Nanobody substitutions against the ribosomal silencing factor RsfS

A helical tryptophan stands out on this face of bacterial RsfS, among other aromatic side chains from nearby loops and strands. The binder is a 119-residue nanobody.

Target sequence: MKEAKVRTGSAEADNAAISMECARSLDEKKAEGIVLLDLRRVNSYFDYFLIATGNSRVHCRSLARELQRVMIGKGVRSHNRPDYDSGWIVIDFGGLIVHIFTSETRDYYQLEKLWGDGDRLSY

Starting nanobody: QVQLVESGGGLVQAGGSLRLSCAASGITFSDLPMGWYRQAPGKERELVAGINTDGTNTYYADSVKGRFTISRDNAKNTVYLQMNSLKPEDTAVYYCAALDLKGTFRMYWGQGTQVTVSS

The predicted pose of the binder on its target:
């Protein structure tokens, strides 16, 4: 995945489709409050954020592992080692950053309000 | 090493004004949204105001809309919170914050600055 702040080429289009597929996978696994943000218009570092809520830490871990499995099937590995037992699991897939929260932790950080100038995508 | 340093807090009478500043170092400030949070005694920390990377979009909690203004100066790596028409309910420790999503995935917090609004 990209390390650079500047993005060019068709990899960005692939990241959009992959991000939408990840969002659909979370929906199928009963994640709540799924928000997919396209940050490319307003940010030079990040392409997409996918934000979702699990109903427990166990559910959050299950959601995160499901996305890892989906992305392994696409030949994409995470760039970080997520804390799967946390109330805020972050997975850096390069072109997509996934944030899986418990409800309490999501209310605390209000991440999508800080990053609210991104475009919301349908999936 | 990321550092966020708040200043400008103090004691003020209700109806008064204060301007908070937060100087940032060790981070690519122009690429990150910044936020001001507050924590009143016995309450959880809450997001009060947020600002996007170039200052063109802002967020305000309903309790402060019309009274508080967030701004940033990317050349000085500084975010500001202008607080007008202060109420006793605004009494809290105010923190500036940035989320580092490049490498560490952690929230950076300042030390906090106390704002006390007397009636």
């Amino acid at each position: 995945m990209k390390e650079a702040k500047v993005r060019t080429g068709s990899a960005e289009a692939d990241n959009a489709a992959i991000s939408m597929e990840c969002a659909r996978s979370l929906d199928e696994k009963k994640a709540e409050g799924i928000v997919l943000l396209d940050l490319r218009r307003v940010n030079s570092y990040f392409d997409y954020f996918l934000i979702a809520t699990g109903n427990s830490r166990v559910h959050c871990r299950s959601l995160a592992r499901e996305l890892q499995r989906v992305m392994i099937g696409k030949g994409v590995r995470s760039h970080n080692r997520p804390d799967y037992d946390s109330g805020w699991i972050v997975i850096d897939f390069g072109g997509l950053i996934v944030h899986i929260f418990t409800s309490e932790t999501r209310d605390y950080y209000q991440l999508e309000k800080l990053w609210g100038d991104g475009d919301r995508l349908s999936y | 090493q990321v550092q966020l340093v708040e200043s400008g807090g103090g004691l003020v009478q209700a109806g008064g004004s204060l301007r908070l500043s937060c100087a940032a170092s060790g981070i690519t400030f122009s690429d990150l949204p910044m936020g001001w949070y507050r924590q009143a005694p016995g309450k959880e920390r809450e997001l009060v105001a947020g600002i996007n990377t170039d200052g063109t979009n802002t967020y305000y909690a309903d309790s402060v809309k019309g009274r508080f203004t967030i701004s940033r100066d990317n050349a000085k790596n500084t975010v500001y919170l202008q607080m007008n028409s202060l109420k006793p309910e605004d009494t809290a420790v105010y923190y500036c914050a940035a989320l580092d999503l490049k490498g560490t995935f952690r929230m950076y917090w300042g030390q906090g600055t106390q704002v006390t609004v007397s009636s």

All structures and outcomes here come from comparing computer predictions; none is measured. Numbering runs sequentially along each chain, without an antibody scheme.

That tryptophan is the target's W115. At the start, the nanobody's CDR1 loop lies against it and target Y45, CDR2 reaches target K113 and D117, and CDR3 extends across the target's strands. Every substitution is in the nanobody, and each design is compared with the template, the best design so far.

1. Q: What happens with P33I in CDR1 and N52R in CDR2? A: The pair gives a predicted gain. N52 hydrogen-bonds to target D117, whereas the longer, positive arginine forms a salt bridge with it, packs on target W115 and hydrogen-bonds to the backbone of target V42. I33 keeps proline's contact with W115 but loses target L114. Arginine's reach may help, but the pose also shifts, and neither substitution is tested alone. Both enter the template.

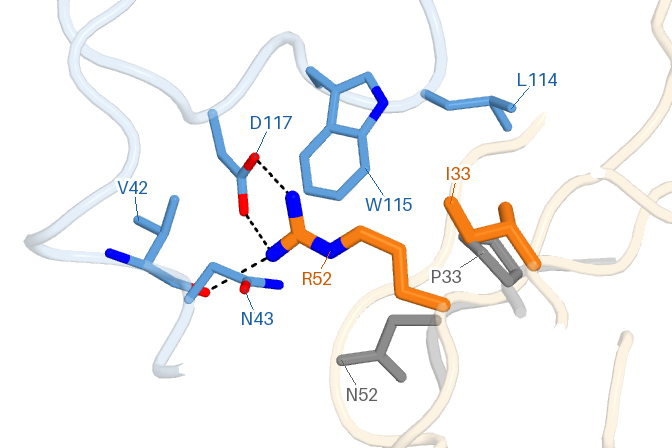
N52R and P33I near target V42, L114, W115 and D117, with the old binder laid onto the new pose, old side chains in gray, new ones in orange and target residues in blue. The close-ups each come from a single predicted structure, whose polar contacts are dashed; the text counts only contacts that most of the models share.

2. Q: How do L101V and K102L fare in CDR3? A: They bring a large predicted loss. L101 packs against target F46, F49 and H99, but the shorter valine retains only F46. L102 rests on target Y45 as lysine does, while binder F105 leaves target N80 and D92 for F46, I97 and H99. Valine may be too short, though the two effects cannot be separated. The template stays.

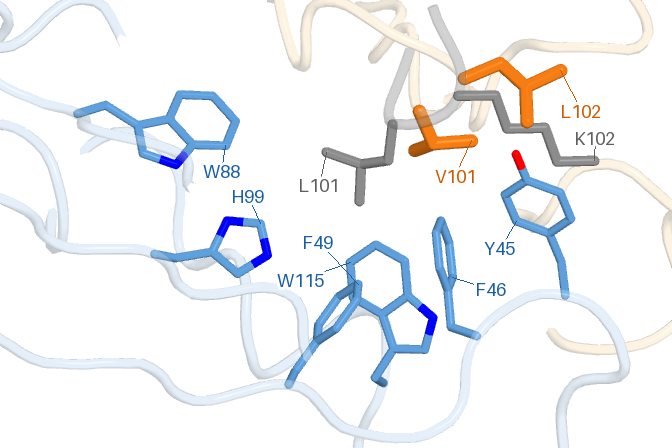
L101V and K102L beside target Y45, F46, F49 and H99.

3. Q: What is the effect of T104L in CDR3? A: It is predicted to diminish binding sharply. T104 has no steady target contact, while leucine packs on target N80, V90 and D92, the patch binder F105 occupies in the template. F105 moves toward target F46, F49 and W88, and binder L101 loses target F49 and H99. The new contacts seem to come at the cost of displacing neighbors, and T104 is kept.

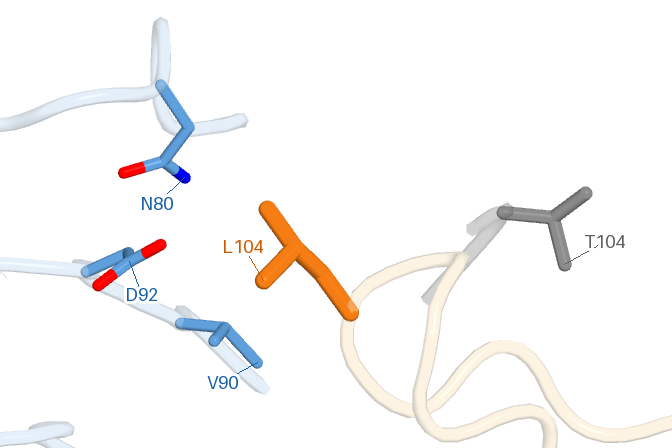
T104L near target N80, V90 and D92, with the old binder laid onto the new pose.

4. Q: What does L101F do in CDR3? A: It underperforms in silico. Phenylalanine touches target F46, F49 and H99 just as leucine does, so the contacts do not explain the difference. A rigid, flat ring may fit among these target rings less comfortably than a branched aliphatic chain. Leucine stays.

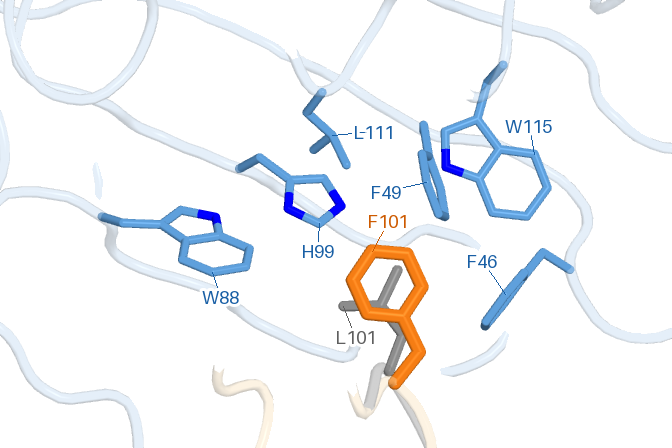
L101F among target F46, F49 and H99.

5. Q: How does L99W in CDR3 compare? A: The result is a predicted loss. Tryptophan keeps leucine's packing on target W88 and adds target F49, H99 and L111. However, binder L101 loses F49 and H99, which suggests that the large ring takes over space its neighbor already fills well. The template is unchanged.

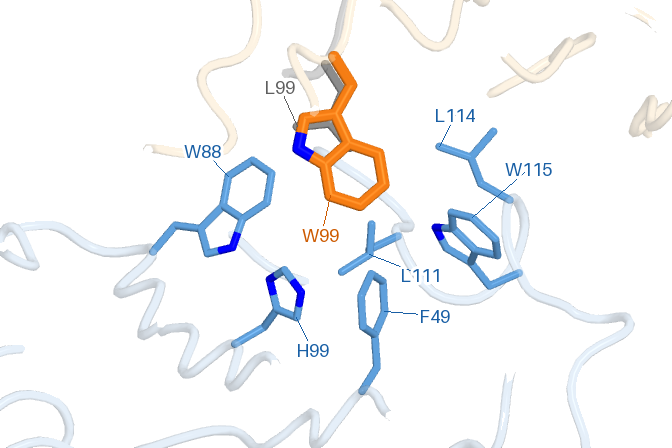
L99W beside target F49, W88, H99 and L111.

6. Q: What follows from L101Y in CDR3? A: This design underperforms by a wide margin in silico. Tyrosine keeps target F46 but trades F49 and H99 for target Y45. Binder L99 loses target W88, and binder F105 moves off target N80 and D92. Since phenylalanine keeps leucine's contacts, the added hydroxyl may be hard to accommodate in this largely nonpolar spot. L101 is retained.

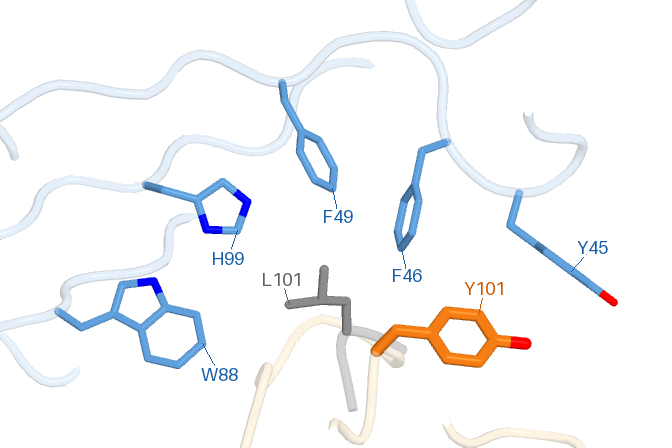
L101Y near target Y45, F46, F49 and H99.

7. Q: What comes of I33L in CDR1 with K102N in CDR3? A: Binding is predicted to diminish greatly. L33 adds target L114 to isoleucine's contact with W115, but the short N102 only grazes target Y45, where lysine's long chain packs. Binder R52 loses its bond to the target V42 backbone, and binder L99 and L101 lose target W88 and F49, respectively. Weaker packing on Y45 may unsettle CDR3, although this pair cannot establish that. Neither is carried forward.

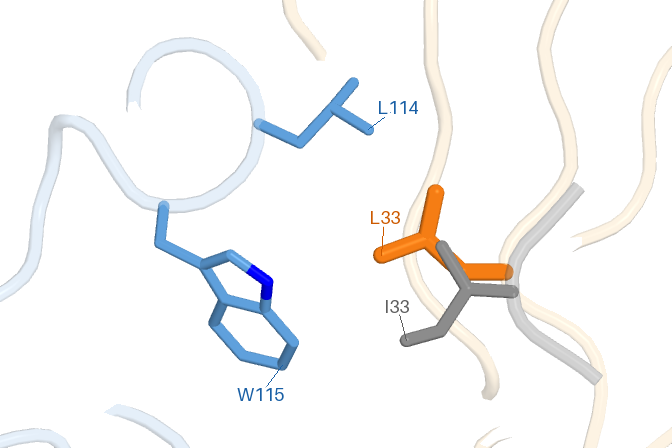
I33L beside target L114 and W115.

8. Q: How do Y59R in CDR2 and L99Y in CDR3 fare? A: The predicted loss is large. In the template, Y59 packs on target K113 and L99 on target W88. The new design cannot be placed on the target with confidence, so its contacts are unknown. Arginine beside a lysine could cause repulsion, and tyrosine could crowd position 99, but both ideas are conjecture. The template stands.

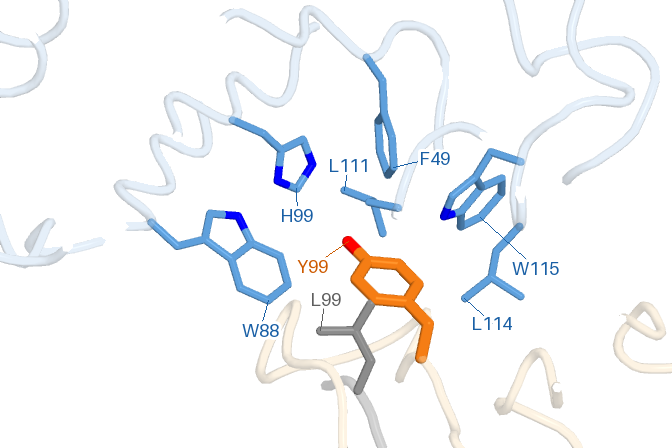
L99Y with target F49, W88, H99 and L111.

9. Q: What does R106S do in CDR3? A: Predicted binding is essentially unchanged. Arginine has no steady target contact, and serine only brushes target W88. Losing a long, charged side chain makes little difference here, probably because it lies outside the main interface. The template keeps R106.

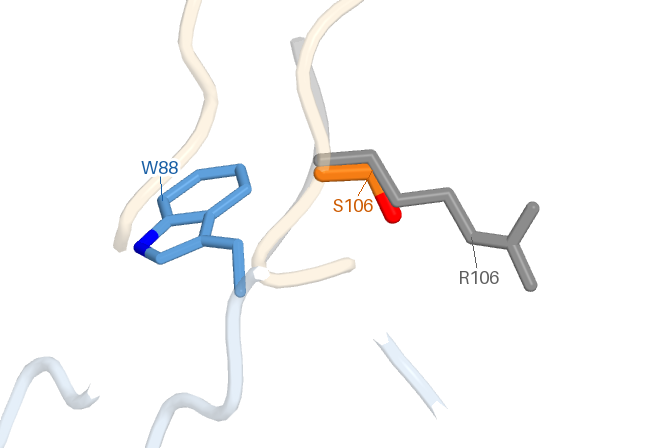
R106S near target W88.

10. Q: What is the effect of G55N in CDR2? A: It outperforms the template in silico. Neither glycine nor asparagine contacts the target steadily, and binder N57 loses a hydrogen bond to target D117, so contacts do not account for the gain. An effect on the loop's shape is possible. G55N is carried forward.

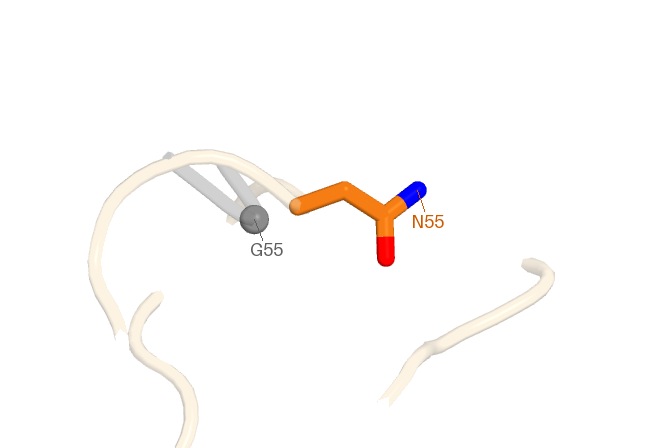
G55N, with no target residue close enough to be drawn.

11. Q: What happens with R52W and T58I in CDR2? A: Together they are predicted to boost binding. Position 52 gives up the salt bridge to target D117 and the bond to the target V42 backbone. Tryptophan keeps a hydrogen bond to the target L114 backbone and packs broadly on target L39, N43, F46, L114 and W115, while binder I33 loses its packing on W115. Position 58 has no steady contact before or after. Covering this mostly hydrophobic patch plausibly outweighs the lost charge pair, but tryptophan's share is not isolated. Both join the template.

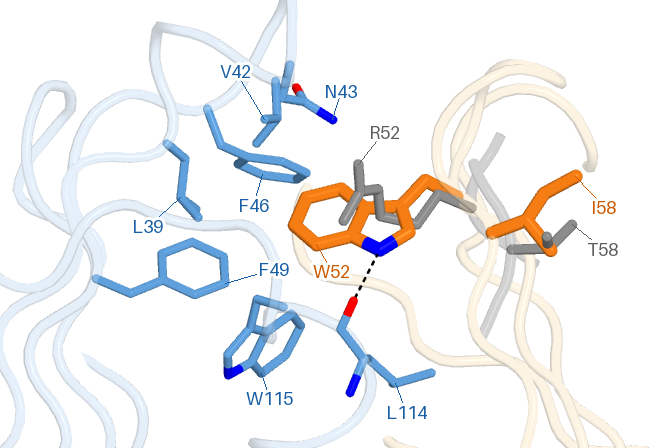
R52W and T58I with target L39, N43, F46, L114 and W115.

12. Q: How do L99I and M107T compare in CDR3? A: They underperform badly in silico. In this template, L99 packs on target W88, L111 and W115, but isoleucine holds only L111. M107 spans target W88 and Y109, while threonine reaches only Y109. Binder F105 also loses target V90. Both new side chains branch close to the backbone and may lack the reach for W88. Neither is kept.

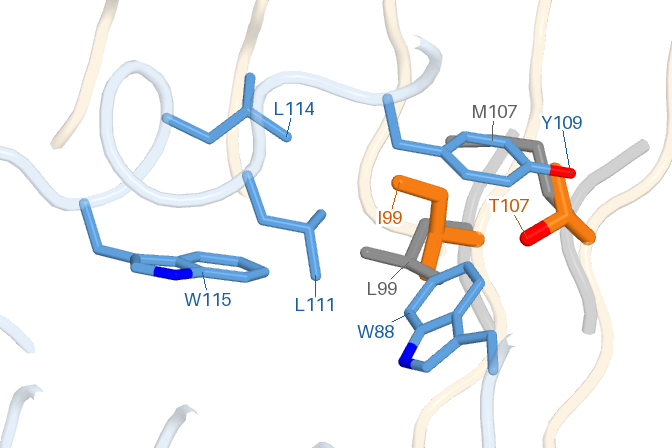
L99I and M107T near target W88, Y109, L111 and W115.

13. Q: What comes of W52N in CDR2 with T104L in CDR3? A: A steep predicted loss follows. Asparagine keeps the bond to the target L114 backbone but none of tryptophan's packing. Unlike threonine, L104 again settles on target N80, V90 and D92. The pose shifts, and binder framework residues Y37 and R45 lose hydrogen bonds to target Y108, Y109 and Q110. T104L fares poorly alone in design 3, so the loss cannot be assigned to W52N. The template stays.

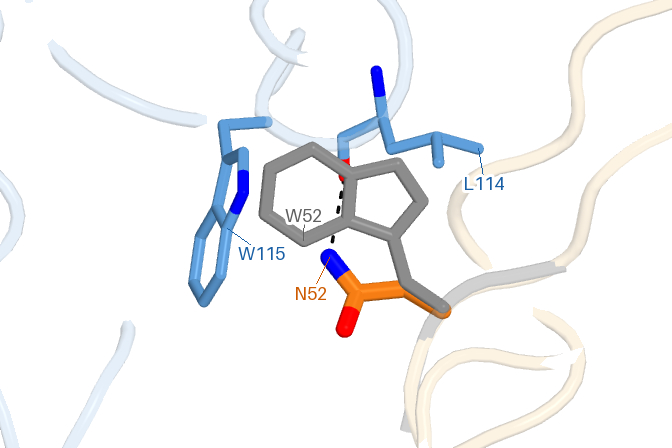
W52N beside target L114 and W115, with the old binder laid onto the new pose.

14. Q: What about W52N in CDR2 with G103S in CDR3? A: This pair is predicted to diminish binding substantially. N52 hydrogen-bonds to target N43 in place of tryptophan's broad packing and backbone bond. Position 103 has no steady contact as glycine or serine, and binder R45 and L47 lose contacts with target Q110. Removing the large ring is a likely cause, though replacing a flexible glycine could also strain CDR3. Both substitutions are dropped.

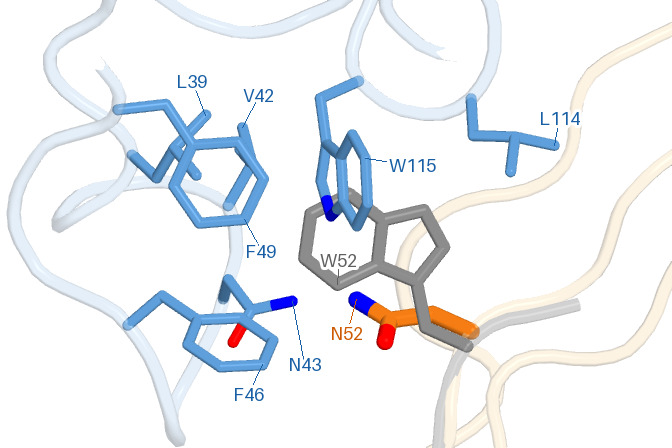
W52N near target L39, N43, F46, L114 and W115.

15. Q: How do I33L in CDR1 and F105Y in CDR3 fare? A: The design performs about as well as the template in silico. L33 packs on target F46, which isoleucine only skims. Y105 preserves phenylalanine's packing on target N80, V90 and D92 and adds a hydrogen bond to D92. That bond may merely repay the cost of taking polar groups out of water. The template is retained.

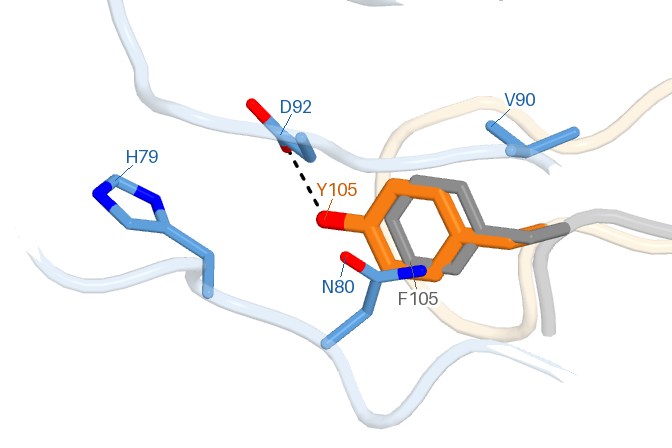
F105Y beside target N80, V90 and D92.

16. Q: What do L99D and K102S do in CDR3? A: They produce a large predicted loss. The template's L99 packs on target W88, L111 and W115, and its K102 on target Y45, but the new design yields no reliable pose. Aspartate would put a charge against hydrophobic residues, and serine may be too short to cover Y45. Either could contribute, and neither is adopted.

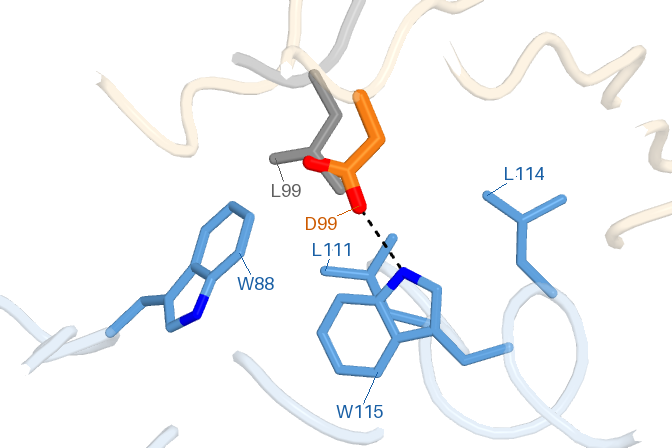
L99D with target W88, L111, L114 and W115.

The best design overall is design 11, which differs from the start by P33I, N52W, G55N and T58I. It far outperforms the start in silico, and its interface is predicted with confidence.

Final nanobody: QVQLVESGGGLVQAGGSLRLSCAASGITFSDLIMGWYRQAPGKERELVAGIWTDNTNIYYADSVKGRFTISRDNAKNTVYLQMNSLKPEDTAVYYCAALDLKGTFRMYWGQGTQVTVSS

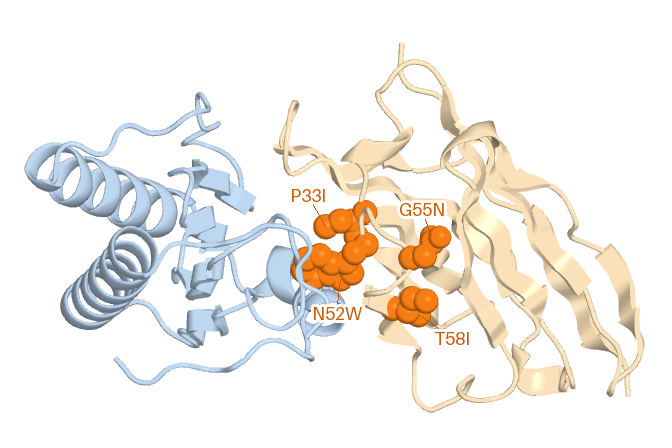
The whole final complex, with the target in pale blue, the binder in pale orange and side chains that differ from the start as orange spheres.

Against this target, the predictions favor broad hydrophobic coverage around its F46 and W115. In CDR2, they favor tryptophan at position 52 and asparagine at 55, the latter for unclear reasons. In CDR3, they favor leucine at 99 against target W88, L111 and W115, and leucine at 101 against target F46, F49, H99 and W115. Position 105 appears to accept phenylalanine or tyrosine over target N80, V90 and D92. The long chains of binder K102 and M107 seem suited to target Y45 and to W88 and Y109, respectively, though neither is changed alone.

The nanobody's framework supports this arrangement: Y37, R45, L47 and W109 meet the target stretch from Y108 to L114, though none is varied. The predictions disfavor aromatic rings at binder positions 99 and 101 and leucine at 104. With less certainty, since these come in pairs, they also disfavor a small residue at 52, isoleucine or aspartate at 99, and valine at 101. Above all, they favor CDR3 side chains that fill their own space without displacing their neighbors.